Engineer: The target is the chemotaxis protein CheY from an uncultured archaeon: MPENLASVKHKRVLLAEDNELNRKVTLAMLKHLGYRADTVLNGIDVLLALKHKQYDLILMNVGLPVMDGLEATRQIRKLFRNGPKIIAVTAYALPGMKQKCLEAGMDDFIIKPVRLDELGTVLRNQLSHFGT

The starting design is an 88-residue minibinder: EEEEEEEEEKEEIFEALEQLYLFRVNSDEKYLRGELKEEDFEEFERLVEEVMEIVREKNEELYERFSEYFEQLRRIFDRYRRELRERQ

Here is the predicted structure of the unmutated complex.
């Protein structure tokens, strides 16, 4: 069904990444995988984005300036009953970091550097959940 | 009174940041359509300066946390301007 394929391939992703190079590369990967993606550069702008548009998933750099990704996630979970899936993107695979991400309300994580195959797999898993 | 004043200042800062955010979103869409004009770049500079001043005046510590973000926005808009000129 063309309509169903377009709907799946046009899932809306918000990329929260402050590093310009990482943002450009990851955005290109998202578009290559068939996702619509918008970008924000700090944790406060994540909240502003959600105030104005619906997103199916957020790729949330944990180390965002102004408001980091953990605090932004906590705020999202307080403010939105059926908020988007939130995937942490972090430079560290420390055991304490995974627990912090889970406790903040994140759904999964990716360790930097972001690779195309891993990104595609994580996005498919999270966005295909419960009937897709 | 002091508590009420602080809440009003936070709201003013948040509204200013929201104006900047919405301007950026609209500008991104105009850029993709090739519709950004010199007026848009002039308005960007005016808005960024206004927002920077509001944040700095109300909360100097927060301003410093935002300083790199404001510069990143300027670099993005400088790139938009440069790239659109190259297409024309």
């Amino acid at each position: 069904m063309p309509e169903n394929l377009a709907s799946v391939k046009h899932k809306r992703v918000l990329l929260a990444e402050d590093n310009e190079l990482n943002r450009k590369v990851t955005l290109a990967m998202l578009k290559h995988l068939g996702y619509r993606a918008d970008t924000v550069l700090n944790g406060i702008d994540v909240l502003l984005a959600l105030k104005h548009k619906q997103y199916d998933l957020i790729l949330m750099n944990v180390g965002l300036p102004v408001m980091d990704g953990l605090e932004a996630t906590r705020q999202i979970r307080k403010l939105f009953r059926n908020g988007p899936k939130i995937i942490a993107v972090t430079a560290y695979a420390l055991p304490g970091m995974k627990q912090k991400c889970l406790e903040a309300g994140m759904d999964d994580f990716i360790i930097k550097p972001v690779r195309l195959d891993e990104l595609g797999t994580v996005l498919r898993n999270q966005l295909s959940h419960f009937g897709t | 009174e002091e508590e009420e004043e602080e809440e009003e200042e936070k709201e003013e800062i948040f509204e200013a940041l929201e104006q900047l955010y919405l301007f950026r979103v609209n500008s991104d869409e105009k850029y993709l359509r090739g519709e950004l004009k010199e007026e848009d770049f002039e308005e960007f500079e005016r808005l960024v300066e206004e927002v920077m001043e509001i944040v700095r005046e109300k909360n100097e510590e927060l301003y410093e946390r935002f300083s790199e973000y404001f510069e990143q926005l300027r670099r993005i808009f400088d790139r938009y301007r440069r790239e659109l000129r190259e297409r024309q």

How does it sit?

Analyst: All structures and binding outcomes here are computed predictions, not assay measurements. On binder helix 1, F14, E18, Y21 and L22 cover the target helix from I44 to H52, while R24 hydrogen-bonds to target T39. On helix 3, F66 rests against target I44 and V66, Y69 and Q72 meet target L41, and R79 pairs with target E20.

Engineer: What does L17Y/Y21G do?

Analyst: It ranks far worse, with no reliable pose. Binder L17 only grazes target L48, but Y21 lies across target D45, L48 and A49. Glycine removes that ring and may loosen the helix.

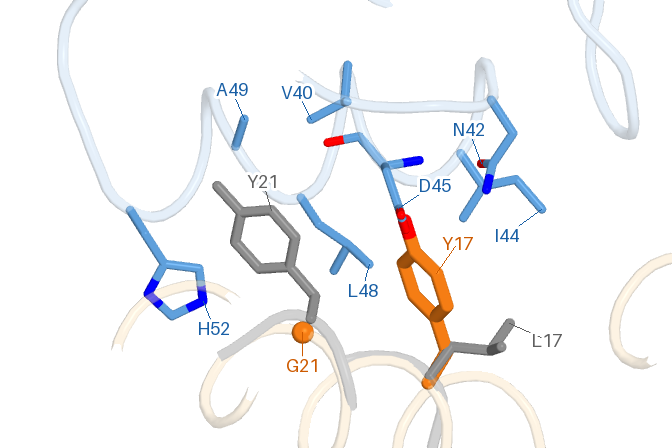
L17Y/Y21G on the earlier pose, with old side chains gray, new ones orange and target residues, including D45, L48 and A49, blue. Dashes in these pictures mark polar contacts in a single prediction; some don't hold up in repeat predictions, and the text doesn't count them.

Engineer: And R24M/I76F?

Analyst: Predicted affinity is far lower, and the placement is uncertain. Methionine cannot replace arginine's hydrogen bonds to target T39, and phenylalanine adds bulk where I76 skims target R23 and L41. Either could contribute.

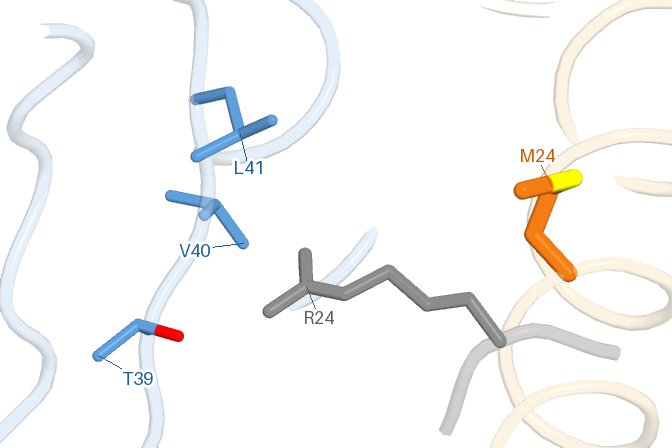
R24M beside target T39, V40 and L41.

Engineer: How about R24K/F66Y/R75H/R79K?

Analyst: It ranks worse. The pose shifts, K24 loses the bonds to target T39, and H75 and K79 leave target E20. Y66 keeps target I44 but not V66. The lost polar links probably matter.

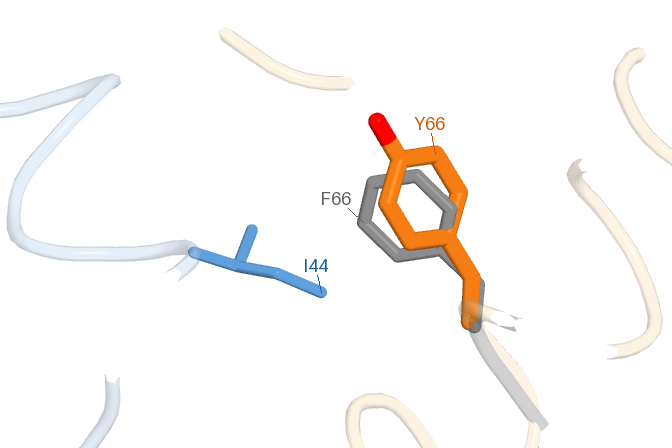
F66Y beside target I44, with the old binder on the new pose.

Engineer: What about F66Y/E71P?

Analyst: It ranks far better and becomes the best design so far. In a shifted pose, Y66 reaches target M67 as well as I44 and V66, a nonpolar patch suited to a ring, and binder Y69 gains target N42. Position 71 has no lasting contact before or after, though proline may bend helix 3. Neither swap can take sole credit.

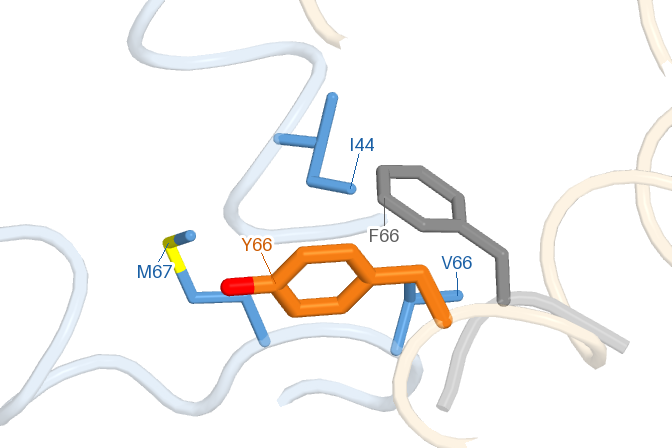
F66Y beside target I44, V66 and M67, with the old binder on the new pose.

Engineer: Building on that, L22F/Y66L/E68Q/Y69F?

Analyst: That is a far poorer predicted binder. F22 still meets target H52, but L66 gives up target I44 and M67, and Q68 leaves target V66. F69 lacks the hydroxyl for bonding to target D45. Both packing and polar anchoring seem to suffer.

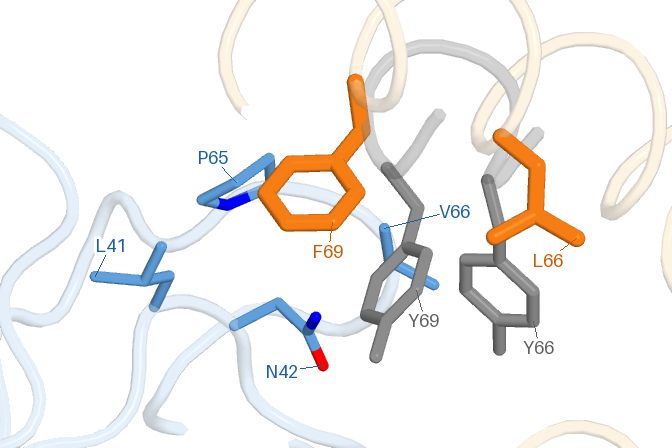
Y69F and Y66L near target L41, N42, P65 and V66.

Engineer: What comes of L17F/Q72N?

Analyst: It underperforms in silico. F17 touches target I44 as leucine does, but N72 loses glutamine's hydrogen bonds to target N42 and the L41 backbone. The shorter amide apparently sits poorly in this setting.

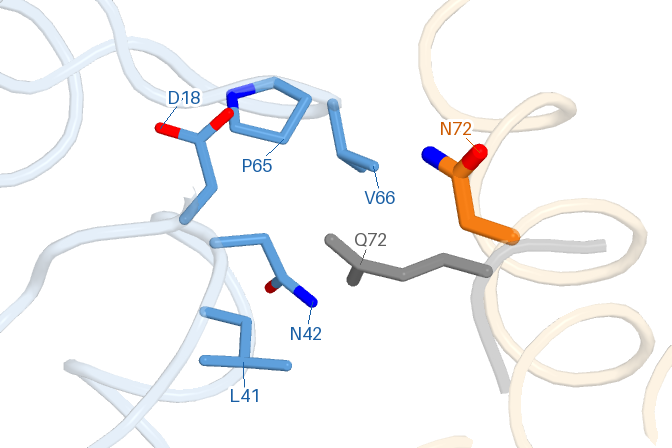
Q72N near target L41, N42, P65 and V66.

Engineer: And L17M/D28Q?

Analyst: It ranks about the same and is not kept. Position 17 trades target I44 for L48, and position 28 stays out of contact. Binder F14 gains target L48, perhaps offsetting binder E18's lost links to target L48, K51 and H52.

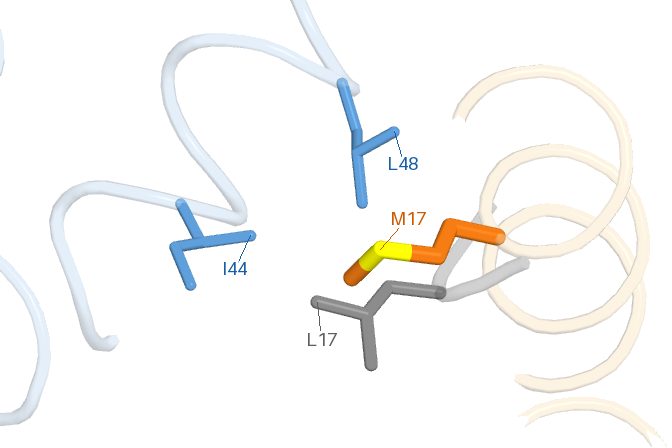
L17M beside target I44 and L48.

Engineer: How does L17F/E18D/Q72N/R79A fare?

Analyst: Predicted affinity is higher, and all four swaps carry forward. N72 now hydrogen-bonds to target D18 as well as N42 and the L41 backbone. F17 stays on target I44, while binder D18 keeps target L48 and H52 but drops the K51 salt bridge. A79 replaces an idle arginine, and binder R82 pairs with target E20. Since L17F/Q72N alone ranks worse, its effect appears to depend on E18D, R79A or both.

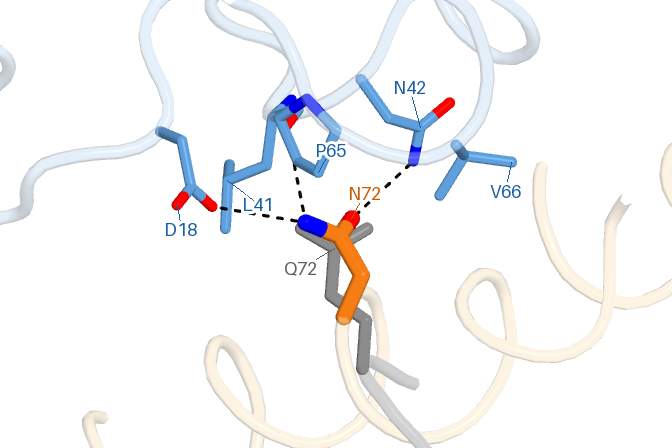
Q72N beside target D18, L41 and N42.

Engineer: From there, F17Y/R24K?

Analyst: It is expected to be a weaker binder. Y17 adds target L48 to its I44 contact, but K24 loses the bonds to target T39. Lysine keeps the charge, so arginine's reach and branched hydrogen-bonding tip may be what matters.

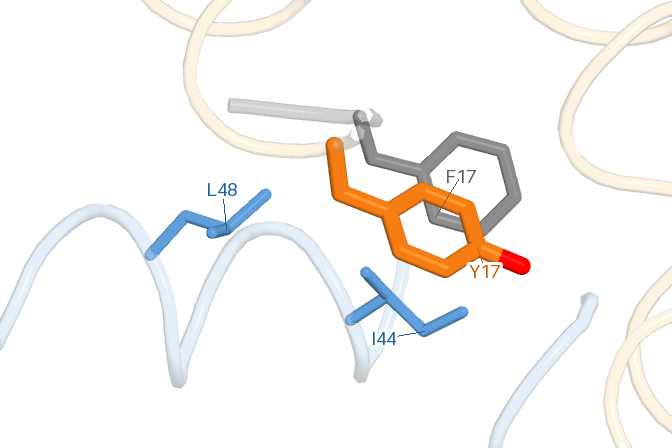
F17Y beside target I44 and L48.

Engineer: What does E15T/F17L/R65K/Y66S give?

Analyst: It ranks far worse. T15 loses a faint touch on target K51, L17 retains target I44, and K65 gains a backbone hydrogen bond with target V66. But serine cannot cover target I44 and M67 as tyrosine does, and binder F14 leaves them too, a likely cost.

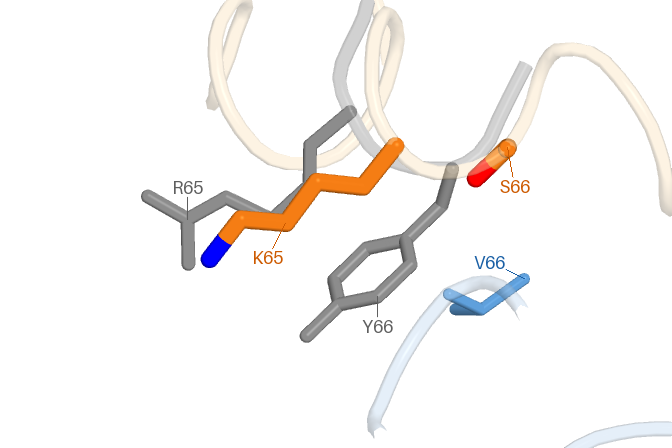
Y66S and R65K beside target V66.

Engineer: And D18F/R24I on the binder?

Analyst: Predicted affinity is much lower, with no dependable pose. Both swaps put nonpolar groups in place of hydrogen-bonding ones, presumably sacrificing the bonds to target H52 and T39.

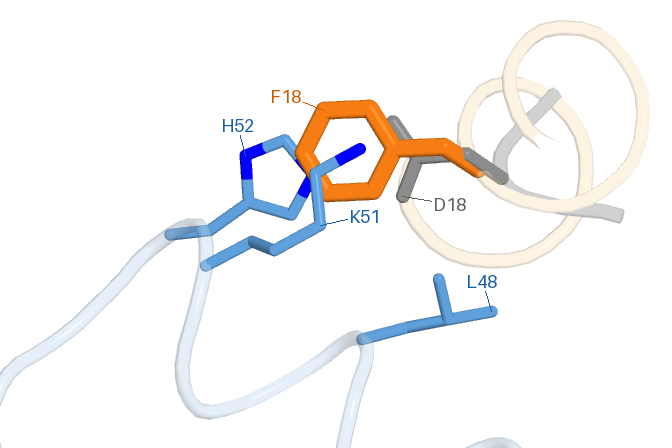
Binder D18F on the earlier pose, near target L48, K51 and H52.

Engineer: What about E15N/Y21I/Y66A/N72R?

Analyst: It underperforms by a wide margin in silico, and its placement is unresolved. E15 is peripheral, but the Y21 and Y66 rings cover target L48 and I44, respectively. Both rings go, and arginine may crowd N72's site by target N42.

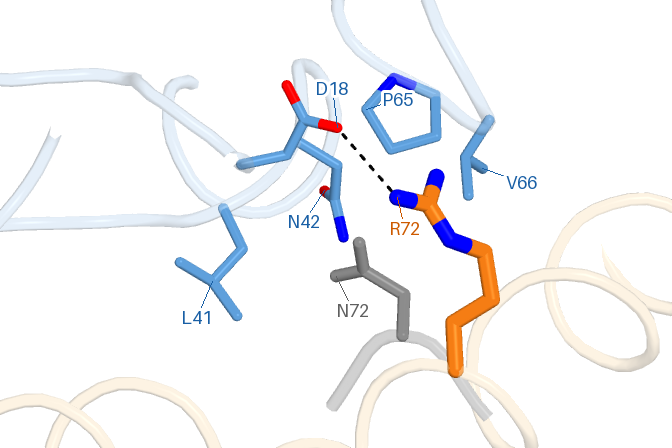
N72R near target D18, L41 and N42.

Engineer: How does E7D/R24K/R75M/E83D do?

Analyst: It is a much poorer predicted binder. The pose moves, and none of the new residues holds a contact. E7 has little to lose, but R24's bonds to target T39 disappear, as do the salt bridges from R75 to target D18 and E83 to target K24. Together, those losses plausibly explain it.

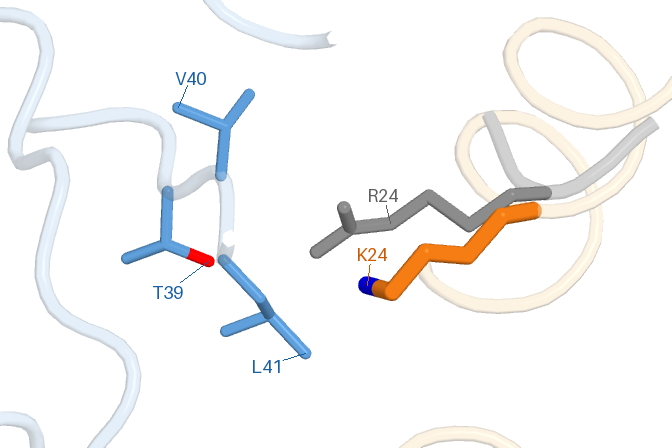
R24K beside target T39, V40 and L41.

Engineer: Suppose the step is F17L/N72Q, restoring two starting residues?

Analyst: It ranks worse. L17 only brushes target I44 and L48, and Q72 bonds to target L41 and N42 but misses D18. So F17 and N72, as a pair, appear useful once E18D/R79A is present.

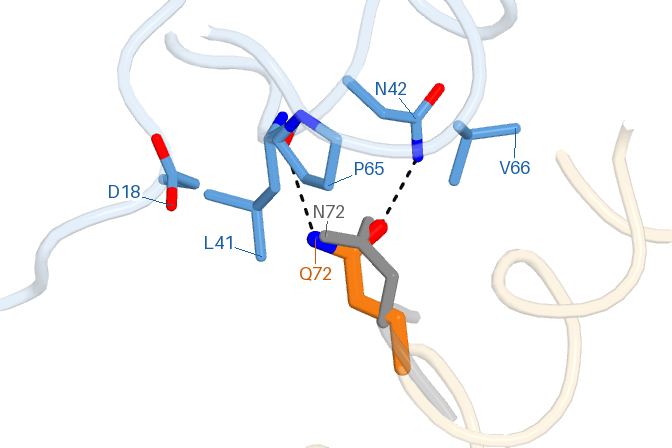
N72Q beside target D18, L41 and N42.

Engineer: And R24A/R75E?

Analyst: It is expected to bind far more weakly, and no clear pose emerges. Alanine cannot make arginine's bonds to target T39, and glutamate may repel target D18, which R75 attracts.

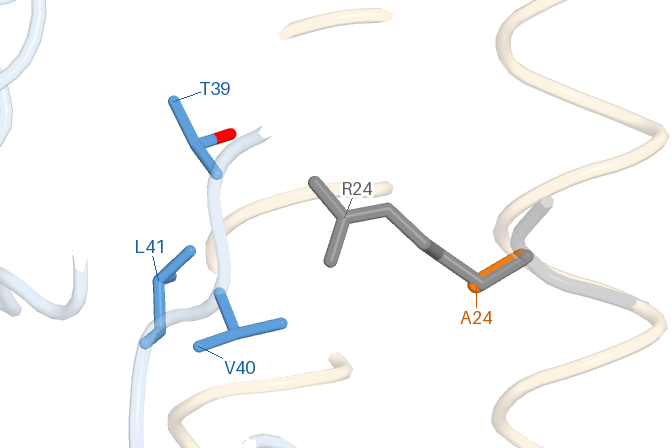
R24A on the earlier pose, near target T39, V40 and L41.

Engineer: What about R24A/E42D?

Analyst: This also ranks far worse, without a trustworthy pose. Binder E42 sits on helix 2 with no stable target contact, and its swap is mild, so suspicion falls on losing R24, though it is not isolated.

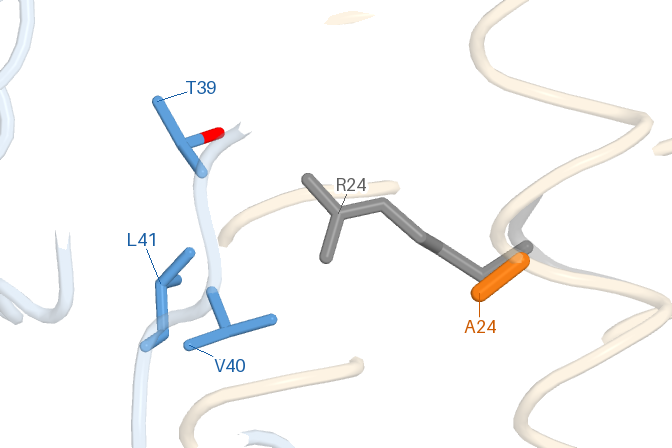
R24A beside target T39, V40 and L41, overlaid on the earlier pose.

Engineer: And R24A/N72Q?

Analyst: Predicted affinity is far lower, and the pose is too uncertain to read. The swaps alter the residues bonding to target T39 and to D18, L41 and N42, possibly weakening both anchors.

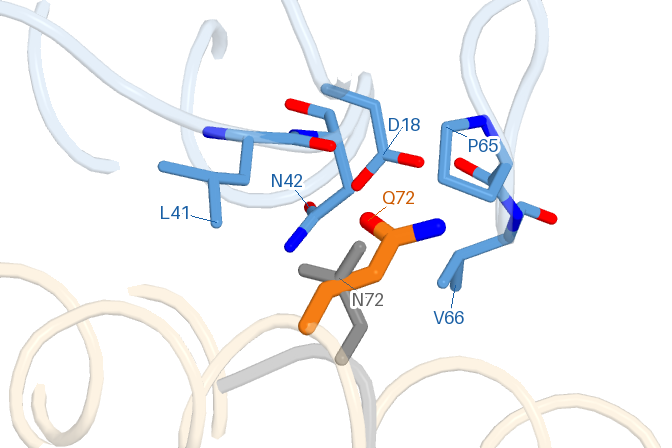
N72Q on the earlier pose, near target D18, L41 and N42.

Engineer: Which design is best overall?

Analyst: The one carrying L17F/E18D/F66Y/E71P/Q72N/R79A. It ranks far better than the start and has a confidently predicted interface: EEEEEEEEEKEEIFEAFDQLYLFRVNSDEKYLRGELKEEDFEEFERLVEEVMEIVREKNEELYERYSEYFPNLRRIFDAYRRELRERQ

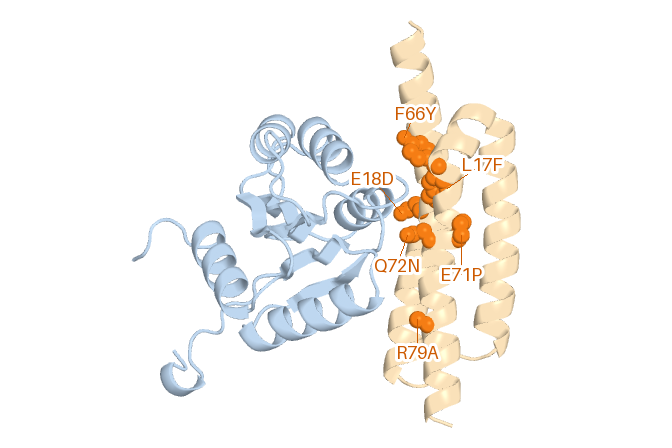
The final complex, with the target pale blue, the binder pale orange and changed side chains as orange spheres.

Engineer: What does this target want from a binder?

Analyst: The predictions favor aromatic cover for its nonpolar surface: binder F14, F17 and Y66 over the patch formed by target I44, V66 and M67, and Y21 along target L48 and A49. Around that, they favor hydrogen bonds from R24 to target T39, Y69 to target D45, binder D18 to target H52, and N72 to target D18, L41 and N42. Binder R75 and R82 complement the acidic target D18 and E20. P71 is supported only alongside Y66, and F17/N72 only alongside D18/A79.

They disfavor shrinking the rings at binder positions 21 and 66, removing the positive charge at 75, and replacing R24, even with lysine. Every step combines swaps, so these preferences for single positions remain inferences.